Antibody contacts along a helix and loop of a bacterial deaminase

A lysine on the N-terminal helix is the landmark of this site, lying among aromatic side chains from both chains of the starting antibody Fv. The target is a bacterial CMP/dCMP deaminase zinc-binding protein, possibly just one domain of it. Every structure and binding outcome described here is computed, and none is measured.

Target sequence: MQHTQLYKKAQALTNTRTLTPECVVGEVGCALQTDRGNMYVGTSIDAACGIGFCAEQSAIASMVAGGESRITAIVAVDSNGNIVPPCGRCREMIYQVNHDNIDTEVMLAEDRMIKLADLLPERWQAIR

Starting antibody: VH: EVQLVESGGGLVQPGGSLRLSCAASGFTFKFGGMSWVRQAPGKGLEWVATIWKILNEKYYLDSVKGRFTISRDSSKNTLYLQMNSLRAEDTAVYYCAPWPTKDSGYWGQGTLVTVSS VL: DIQMTQSPSSLSASVGDRVTITCKASQNIEKFLAWYQQKPGKAPKTLIYLASNLQTGVPSRFSGSGSGTDFTLTISSLQPEDFATYFCLQDYSDPETFGQGTKVEIK

Structure prediction before any mutation:
């Protein structure tokens, strides 16, 4: 797996634009790779009334539309090229689309990859 | 203001070695990629190598693999190209350039490498 | 390896002309294409990144378009300082590859 390719694809989706006064897109880009080797991308939507969503949610929606759910690696990048860790909602969503994603490698910094298991250690689903 | 300055070129015999340097100012190598690109006299541009800060990943043109080594010293904001086992076909002006994104599209002025007997 | 084919290899034009240069990739490179300008004896200069984004400081008469395999650089009204050689680069995958260049000359 080429981590550089994920970074490049994520950063290519960072093009901050005001669509309307209440809607800004492109502040964060996300790329993920599946166990089939396919890559999916998404961008953030920052919108009033709490209806926006993270770049990770966009990329996951694209992956699911493509018929896949097993994520091997994921990265999010802001418009300045900085790696942005996933928020709590995005960590939960990665796990919920496929429980084998507990082994998903999440890029936290240019030299640091961590498994989702360490970002979501006390999962409510594990109570069984 | 971004500024890139290459150095270390010169005349060398086949089989010899040179180390090229590219000193950067006005931006940081913290996130992104830096490349060496060469241009033989009267010819087009040829990509040689790239180093990415992401996990220090390095990529090379097939004809230079095993002979050239790209590296970076982030404390000095400097990119290097160690060239060993030089051949006549390596004769070119060598440029350094960052991976082109918003506000990072500057090239250096180049340094000439001549490999001849 | 991804081959980049530029057309034309050279052209002659007058100040004020509209100039179009094309670049074709041997496989889908999405939008990972850059355009460069090089004047004789000078270092290359970035014009366009990610197929269509104008680099800071580049005049608005330059524009880029395309995605996938077919890309175009357009100069809407050629100026005296635009007589140069133009290169495309794909940075979609390793190895990165340049087109062979298009020389724009005074007619």
């Amino acid at each position: 797996m080429q981590h550089t390719q994920l970074y490049k694809k994520a950063q290519a989706l960072t093009n901050t634009r005001t669509l309307t006064p209440e809607c800004v897109v492109g502040e964060v880009g996300c790329a993920l790779q599946t166990d089939r080797g396919n890559m999916y991308v998404g961008t953030s939507i920052d919108a009033a009334c709490g209806i926006g969503f993270c770049a990770e949610q966009s990329a996951i929606a694209s992956m699911v539309a493509g018929g896949e759910s097993r994520i091997t690696a994921i990265v999010a990048v802001d418009s300045n090229g900085n790696i942005v860790p996933p928020c709590g909602r995005c960590r939960e969503m990665i796990y919920q689309v496929n429980h084998d994603n507990i082994d998903t490698e999440v890029m936290l910094a240019e030299d640091r990859m961590i498994k989702l298991a360490d970002l979501l250690p006390e999962r409510w689903q594990a109570i069984r | 203001e971004v500024q890139l300055v290459e150095s270390g070129g010169g005349l060398v015999q086949p089989g010899g070695s040179l180390r090229l340097s590219c000193a950067a100012s006005g931006f940081t190598f913290k996130f992104g990629g830096m490349s060496w690109v060469r241009q033989a006299p009267g010819k087009g541009l040829e990509w040689v190598a790239t180093i990415w800060k992401i996990l220090n990943e390095k990529y090379y043109l097939d004809s230079v693999k095993g002979r050239f080594t790209i590296s970076r010293d982030s404390s000095k904001n400097t990119l290097y190209l160690q060239m060993n086992s030089l051949r006549a076909e390596d004769t070119a002006v060598y440029y350094c350039a960052p991976w082109p994104t918003k506000d990072s599209g500057y090239w250096g002025q180049g340094t000439l490498v001549t490999v001849s007997s | 390896d991804i081959q980049m084919t530029q057309s034309p290899s050279s052209l002659s034009a007058s100040v004020g002309d509209r100039v179009t240069i094309t670049c074709k990739a041997s496989q889908n490179i999405e939008k990972f294409l850059a355009w460069y300008q090089q004047k004789p004896g000078k270092a290359p200069k970035t014009l366009i990144y990610l197929a269509s984004n104008l680099q800071t400081g580049v005049p608005s008469r330059f524009s880029g378009s395309g995605s996938g395999t077919d890309f175009t650089l357009t100069i809407s009204s050629l100026q005296p300082e635009d007589f140069a050689t133009y290169f495309c680069l794909q940075d979609y995958s390793d190895p990165e590859t340049f087109g062979q260049g298009t020389k724009v000359e005074i007619k």

Numbering runs sequentially along each chain. The lysine is target Lys8, on the helix spanning His3 to Ala12. Nearby, the target's Glu110 and Asp111 form an acidic loop between strands carrying Met107, Arg112 and Met113. The antibody's light chain meets the helix, while heavy-chain CDR-H2 reaches both helix and loop. Each trial is compared with the parent sequence, the best design up to that point.

The first trial is light-chain p.Tyr92Leu, in CDR-L3, and predicted binding is stronger. Both residues hydrogen-bond through their backbone to target Gln5, so the local contacts do not explain the gain. Elsewhere, heavy-chain Tyr59 gains packing and a hydrogen bond with target Thr4, suggesting a small shift in fit. Leucine is carried forward.

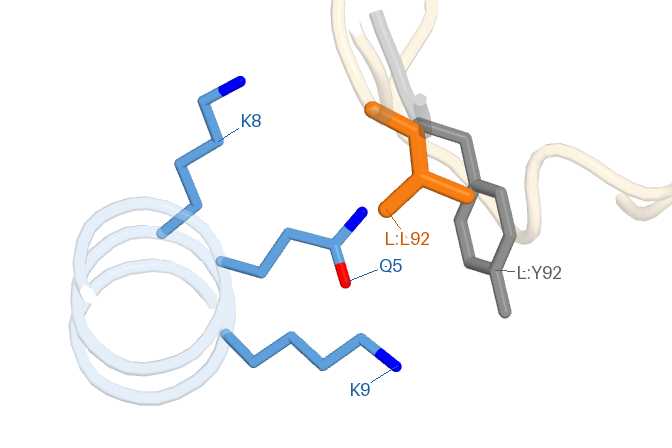
Light-chain p.Tyr92Leu, with the old side chain in gray, the new one in orange, and target Gln5, Lys8 and Lys9 in blue. In every panel, a dashed line is a polar contact in that particular model; the text counts only contacts that most of the models share.

Heavy-chain p.Trp99Leu, in CDR-H3, is predicted to destabilize the complex. The indole lies against target Lys8, whereas leucine makes no lasting contact. A new hydrogen bond from heavy-chain Lys102 to the backbone of target Ser79 evidently does not compensate. Tryptophan stays.

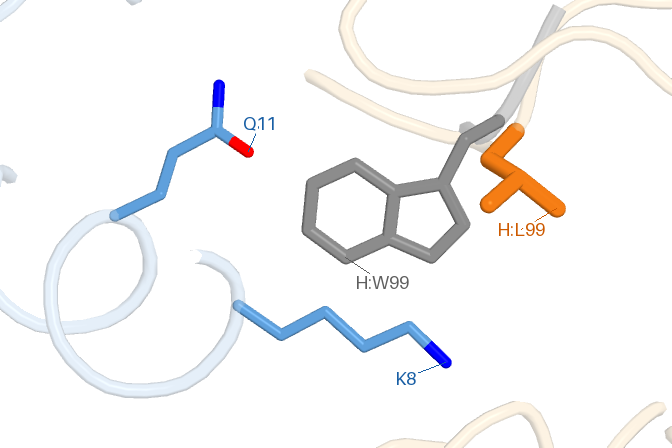
Heavy-chain p.Trp99Leu beside target Lys8 and Gln11.

With light-chain p.Leu92Glu, the modelled interaction gets weaker. Glutamate keeps the backbone bond to target Gln5 and adds a side-chain one. Heavy-chain Phe31 also gains contacts with target Tyr7 and Asn82, but heavy-chain Glu57 loses its hydrogen bond to target His3. That loss, or the cost of taking a carboxylate out of water, may outweigh the additions. Leucine remains.

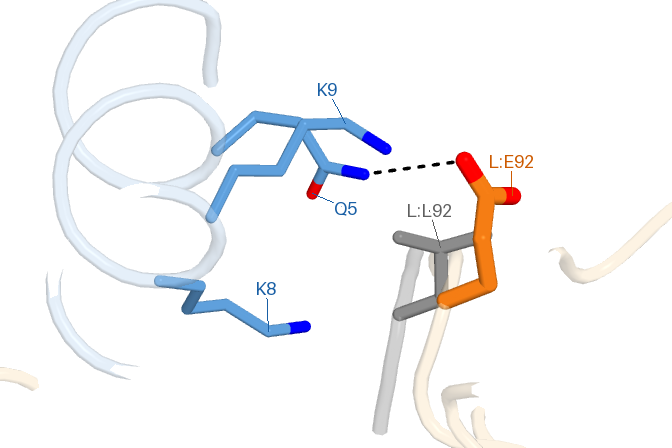
Light-chain p.Leu92Glu with target Gln5, Lys8 and Lys9.

Heavy-chain p.Trp99Glu/light-chain p.Asp94His leaves predicted binding about the same. Glutamate only grazes target Lys8, and histidine, replacing a CDR-L3 aspartate with no stable contact, brushes target Gln2 and Thr4. Heavy-chain Trp52 and Tyr59 lose some packing against the helix. Attraction to the lysine might explain why glutamate fares better than leucine did, but the histidine could equally be compensating. Neither edit is kept.

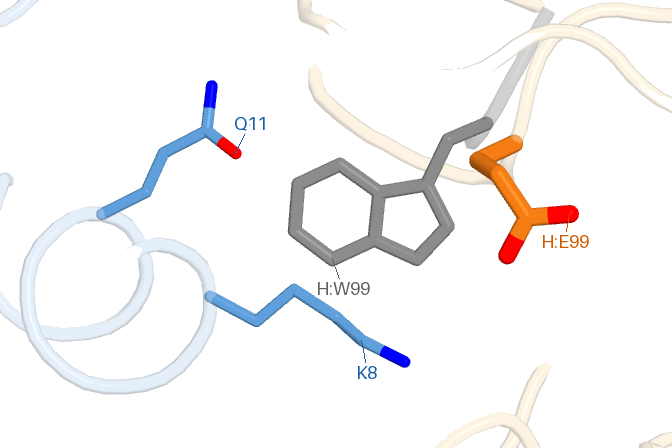
Heavy-chain p.Trp99Glu near target Lys8 and Gln11.

Light-chain p.Phe32Glu, in CDR-L1, makes predicted binding much weaker. The parent's ring rests across target Lys8, Lys9 and Ala12, and with glutamate the antibody cannot be placed reliably. An acid might seem a natural partner for lysines, but their long hydrocarbon stems and the alanine methyl group probably favor a broad nonpolar face. The edit is dropped.

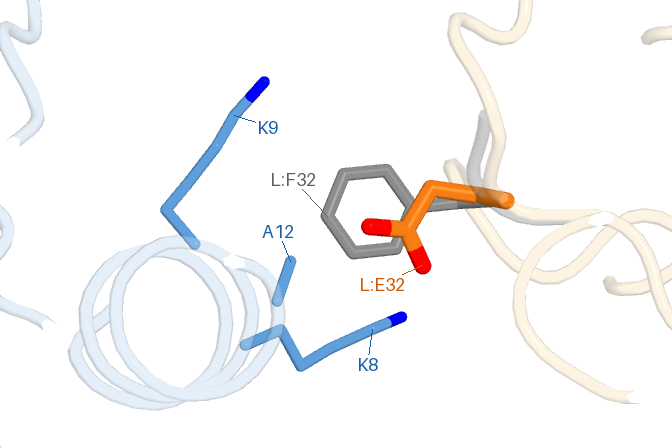
Light-chain p.Phe32Glu with target Lys8, Lys9 and Ala12.

Heavy-chain p.Lys53Ser/light-chain p.Glu30His is predicted to destabilize the complex greatly. In the parent sequence, the CDR-H2 lysine lies against target Glu110 and the CDR-L1 glutamate forms a salt bridge with target Lys9. Both complementary charges go at once and no dependable binding arrangement emerges, so their effects cannot be separated. Both edits are discarded.

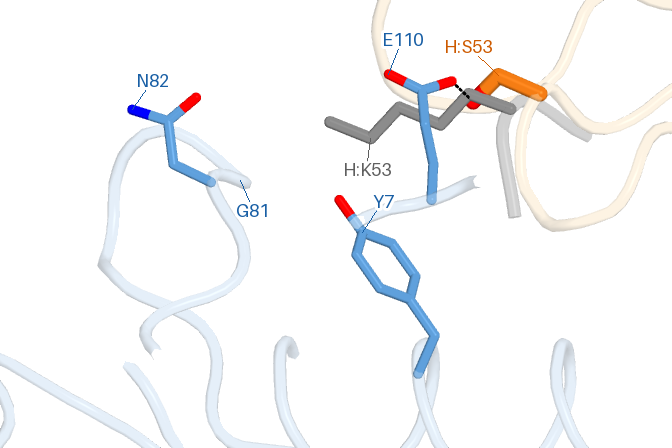
Heavy-chain p.Lys53Ser with target Tyr7, Gly81, Asn82 and Glu110.

For heavy-chain p.Tyr59Asp/light-chain p.Phe32Glu, the modelled interaction gets far weaker. The pair removes the CDR-H2 tyrosine that touches and hydrogen-bonds to target Thr4, along with the ring over target Lys8, Lys9 and Ala12, and the antibody's position becomes uncertain. Since the light-chain edit does this alone, we learn little about the tyrosine. The parent sequence stands.

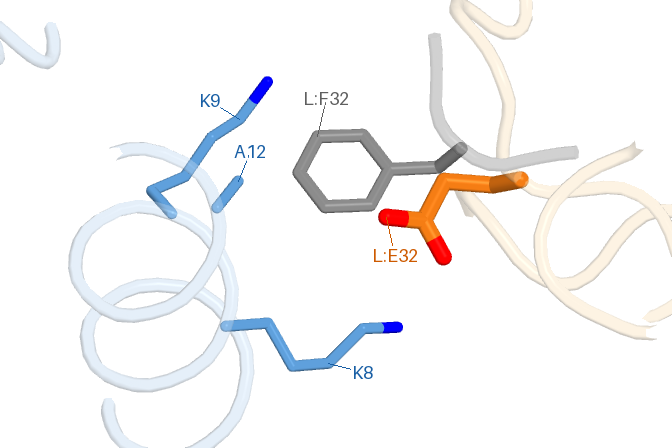
Light-chain p.Phe32Glu, from the paired edit, beside target Lys8, Lys9 and Ala12.

Light-chain p.Glu30Val gives much weaker predicted binding. Valine cannot form the salt bridge to target Lys9, and the model settles on no trustworthy placement. This single edit suggests that the charge pair helps anchor the light chain, which would also fit the earlier result with histidine here. Glutamate is retained.

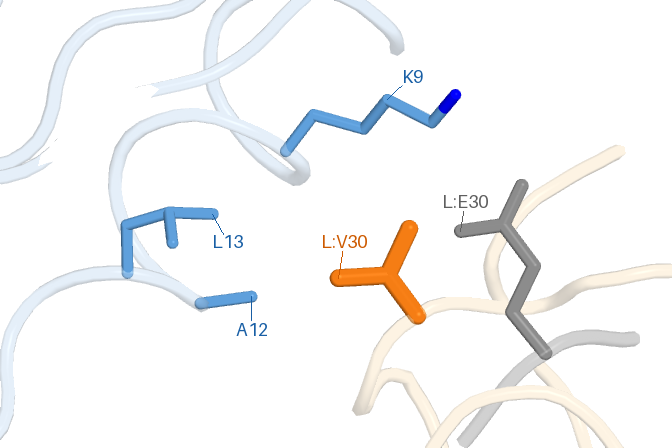
Light-chain p.Glu30Val with target Lys9, Ala12 and Leu13.

Heavy-chain p.Leu55Phe, in CDR-H2, is predicted to stabilize the complex. Phenylalanine preserves leucine's contacts with target His3, Asp111 and Met113 and the backbone-to-backbone hydrogen bond with Glu110, while also reaching Arg112. The larger, flat side chain probably covers this patch better, even though heavy-chain Trp52, Ile54 and Tyr59 give up contacts with target Tyr7, Ile83 and Thr4, respectively. It joins the parent sequence.

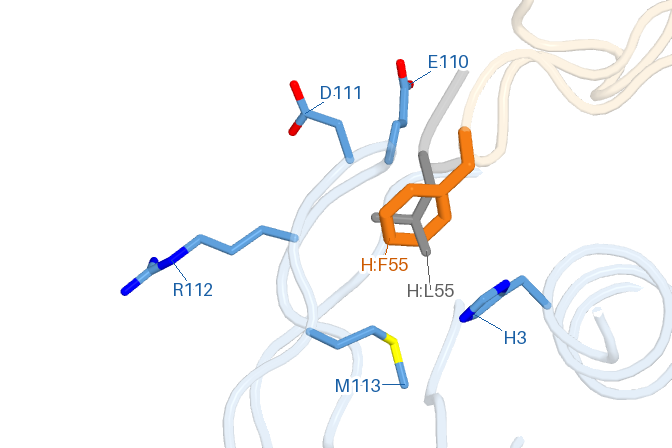
Heavy-chain p.Leu55Phe among target His3, Glu110, Asp111, Arg112 and Met113.

After heavy-chain p.Glu57Asp, predicted binding is essentially unchanged. The CDR-H2 glutamate hydrogen-bonds to target His3 and to both the side chain and backbone of Thr4. The shorter aspartate keeps only the Thr4 side-chain bond, so the others seem to add little net stability, perhaps because water can replace them. Glutamate stays.

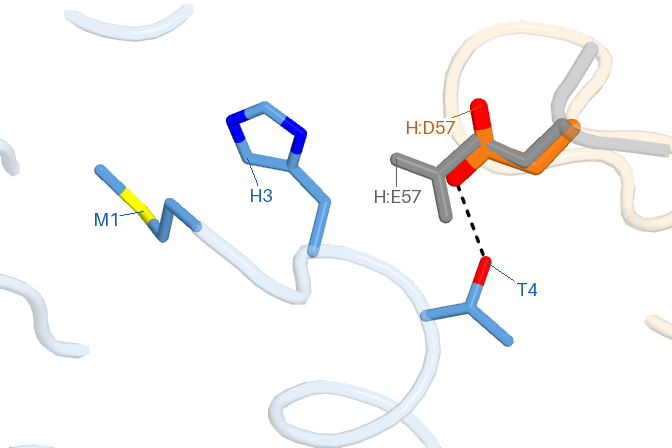
Heavy-chain p.Glu57Asp near target Met1, His3 and Thr4.

Heavy-chain p.Thr101Gln, in CDR-H3, has no clear effect on the modelled interaction. Either residue merely skims target Gln11, so the longer polar side chain finds nothing new. It is not adopted.

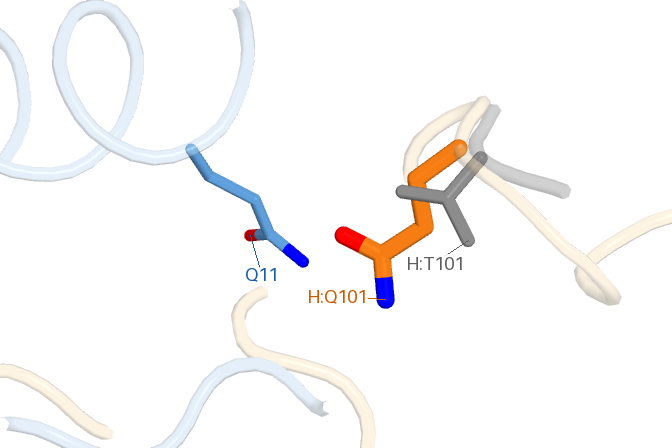
Heavy-chain p.Thr101Gln beside target Gln11.

With heavy-chain p.Lys53Ala/light-chain p.Leu92Gln, predicted binding is weaker. In this parent, the lysine forms a salt bridge with target Glu110 and hydrogen-bonds to Tyr7 and the Gly81 backbone, whereas alanine hardly reaches Glu110. The light-chain glutamine keeps the backbone bond to target Gln5 but loses the one leucine now makes to Lys8. Either loss could be responsible, and extra packing by heavy-chain Phe31 does not rescue the pair, which is set aside.

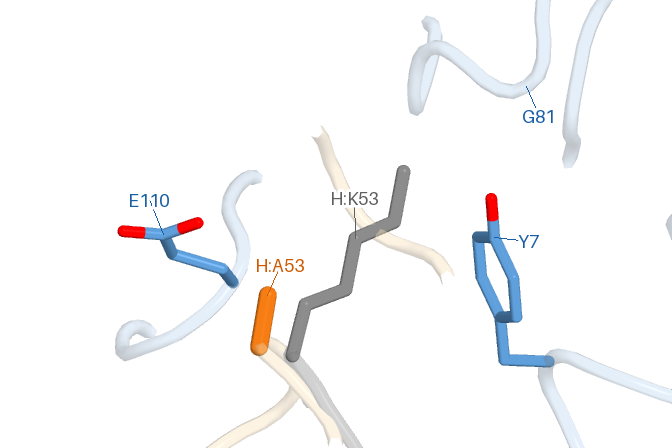
Heavy-chain p.Lys53Ala with target Tyr7, Gly81 and Glu110.

Heavy-chain p.Trp99Leu/light-chain p.Phe32His is predicted to destabilize the complex substantially. Leucine gives up tryptophan's packing against target Lys8 and Gln11, retaining just a glancing contact with the latter. The smaller, more polar histidine ring still meets target Lys8 but leaves Lys9 and Ala12. Heavy-chain Lys53 also lets go of target Tyr7 and Gly81. Thinner coverage of the helix from both sides is a plausible cause, and neither edit is kept.

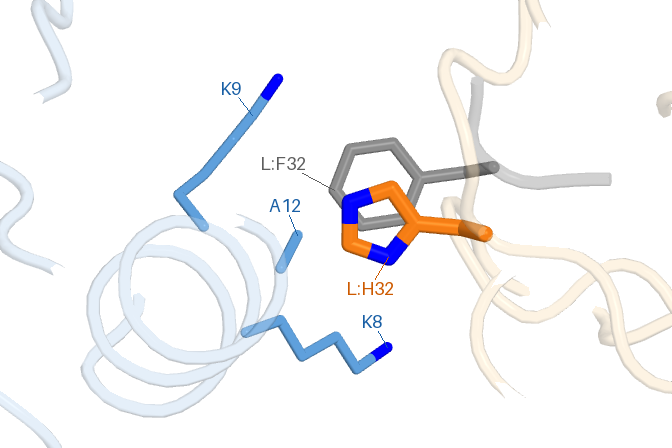
Light-chain p.Phe32His with target Lys8, Lys9 and Ala12.

On introducing heavy-chain p.Gly32Met/light-chain p.Glu96Trp, the modelled interaction gets stronger. The CDR-H1 glycine scarcely meets target Tyr7, while methionine lies against both Tyr7 and Glu110. In CDR-L3, tryptophan lightly touches target Lys8, where glutamate had no persistent contact. Heavy-chain Lys53 loses its contacts with target Tyr7 and Gly81, so these appear dispensable in this setting. Methionine may be filling a gap, but neither edit is tested alone. Both are carried forward.

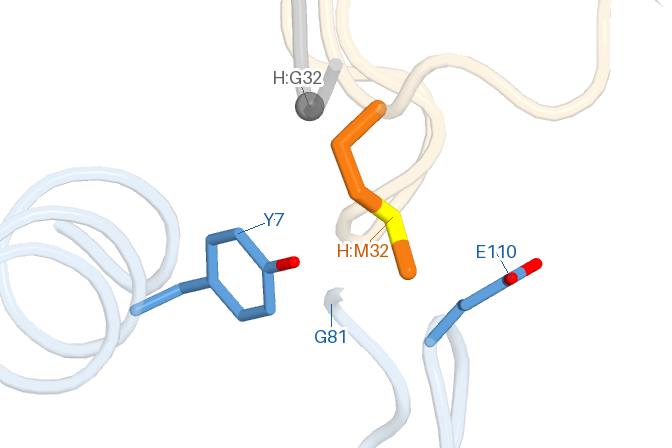
Heavy-chain p.Gly32Met with target Tyr7, Gly81 and Glu110.

Heavy-chain p.Ile54Glu, in CDR-H2, leaves predicted binding far weaker. Isoleucine nestles among target His3, Thr4, Tyr7, Met107 and Glu110. Glutamate abandons these for target Asp111, hydrogen-bonding to its backbone but bringing like charges together. Heavy-chain Lys53 and Phe55 also lose their hold on target Glu110, including the backbone bond. Lost nonpolar packing and repulsion probably combine to dislodge the loop. Isoleucine remains.

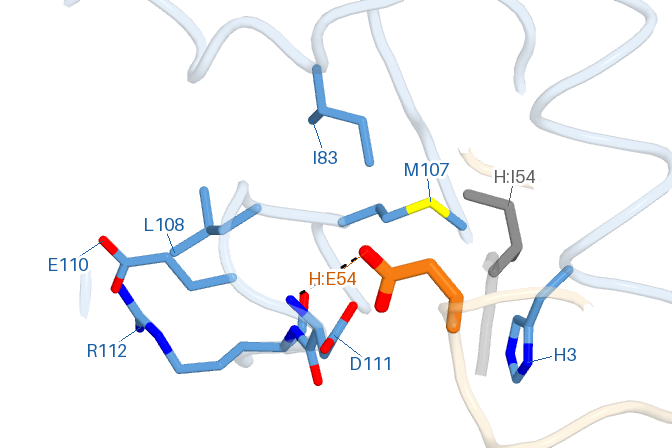
Heavy-chain p.Ile54Glu with target His3, Ile83, Met107, Glu110 and Asp111.

Light-chain p.Asp94Asn makes no appreciable difference to predicted binding. Neither residue engages the target consistently, so the charge seems unimportant here. The parent sequence is unchanged.

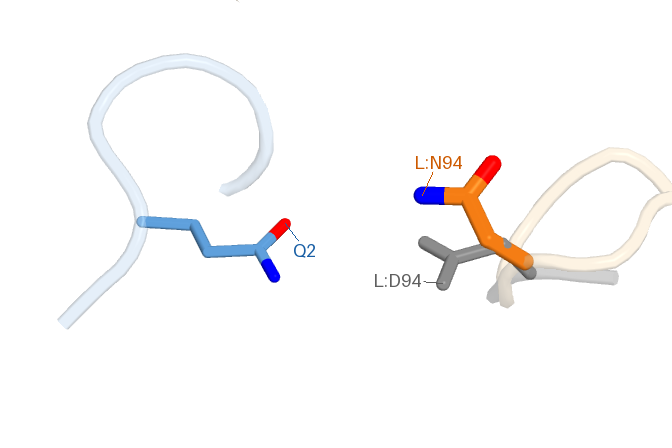
Light-chain p.Asp94Asn near target Gln2.

Heavy-chain p.Phe55Arg/light-chain p.Leu92Val is predicted to destabilize the complex. Arginine keeps contact with target His3 and Met113 and the backbone bond to Glu110, and adds a hydrogen bond to His3. However, it loses the ring's packing against target Glu110, Asp111 and Arg112 without forming a salt bridge. Valine loses the backbone bond to target Lys8, and heavy-chain Glu57 loses bonds to target His3 and the Thr4 backbone. The cost cannot be assigned to either edit, and both are dropped.

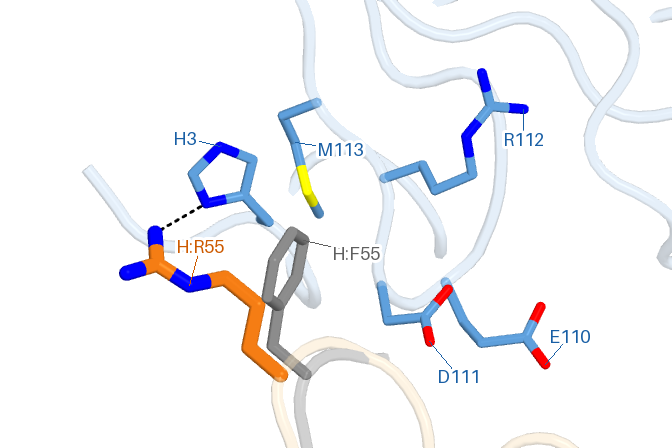
Heavy-chain p.Phe55Arg among target His3, Glu110, Asp111, Arg112 and Met113.

The best design overall carries heavy-chain p.Gly32Met/p.Leu55Phe and light-chain p.Tyr92Leu/p.Glu96Trp. Its predicted binding is much stronger than the starting antibody's, and its interface is modelled with confidence.

Final antibody: VH: EVQLVESGGGLVQPGGSLRLSCAASGFTFKFMGMSWVRQAPGKGLEWVATIWKIFNEKYYLDSVKGRFTISRDSSKNTLYLQMNSLRAEDTAVYYCAPWPTKDSGYWGQGTLVTVSS VL: DIQMTQSPSSLSASVGDRVTITCKASQNIEKFLAWYQQKPGKAPKTLIYLASNLQTGVPSRFSGSGSGTDFTLTISSLQPEDFATYFCLQDLSDPWTFGQGTKVEIK

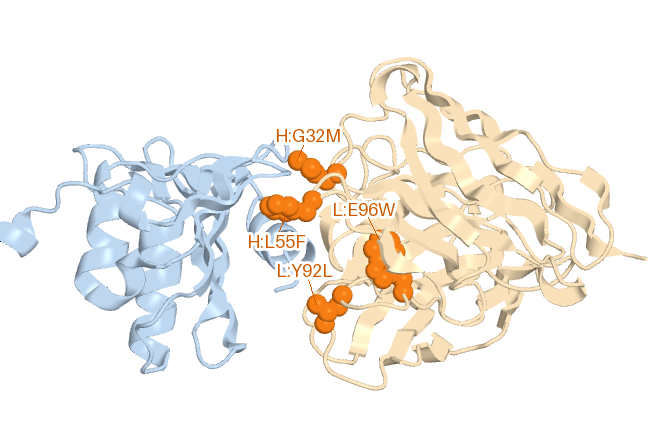
The final complex, with the target in pale blue, the antibody in pale orange, and side chains that differ from the start as orange spheres.

Along the target's helix, the predictions favor nonpolar coverage with a well-placed charge: light-chain Phe32 over Lys8, Lys9 and Ala12, and light-chain Glu30 paired with Lys9. Heavy-chain position 99, facing target Lys8, prefers tryptophan to leucine, although glutamate is tolerated in one combination. Light-chain position 92 bonds through its backbone and does best with leucine among the residues tried.

Toward the acidic loop, they favor hydrophobic heavy-chain Ile54 against target Tyr7 and Met107, and aromatic heavy-chain Phe55 spanning target His3 and Glu110 to Met113, with its backbone bond intact. Heavy-chain Lys53 beside target Glu110 looks worth keeping, as does the heavy-chain Met32 and light-chain Trp96 pair, though the evidence comes from combined edits. Heavy-chain positions 57 and 101 and light-chain position 94 accept the modest changes tried. The predictions argue against removing the salt bridge to target Lys9, putting an acid at light-chain 32 or heavy-chain 54, or trading broad packing for an extra hydrogen bond.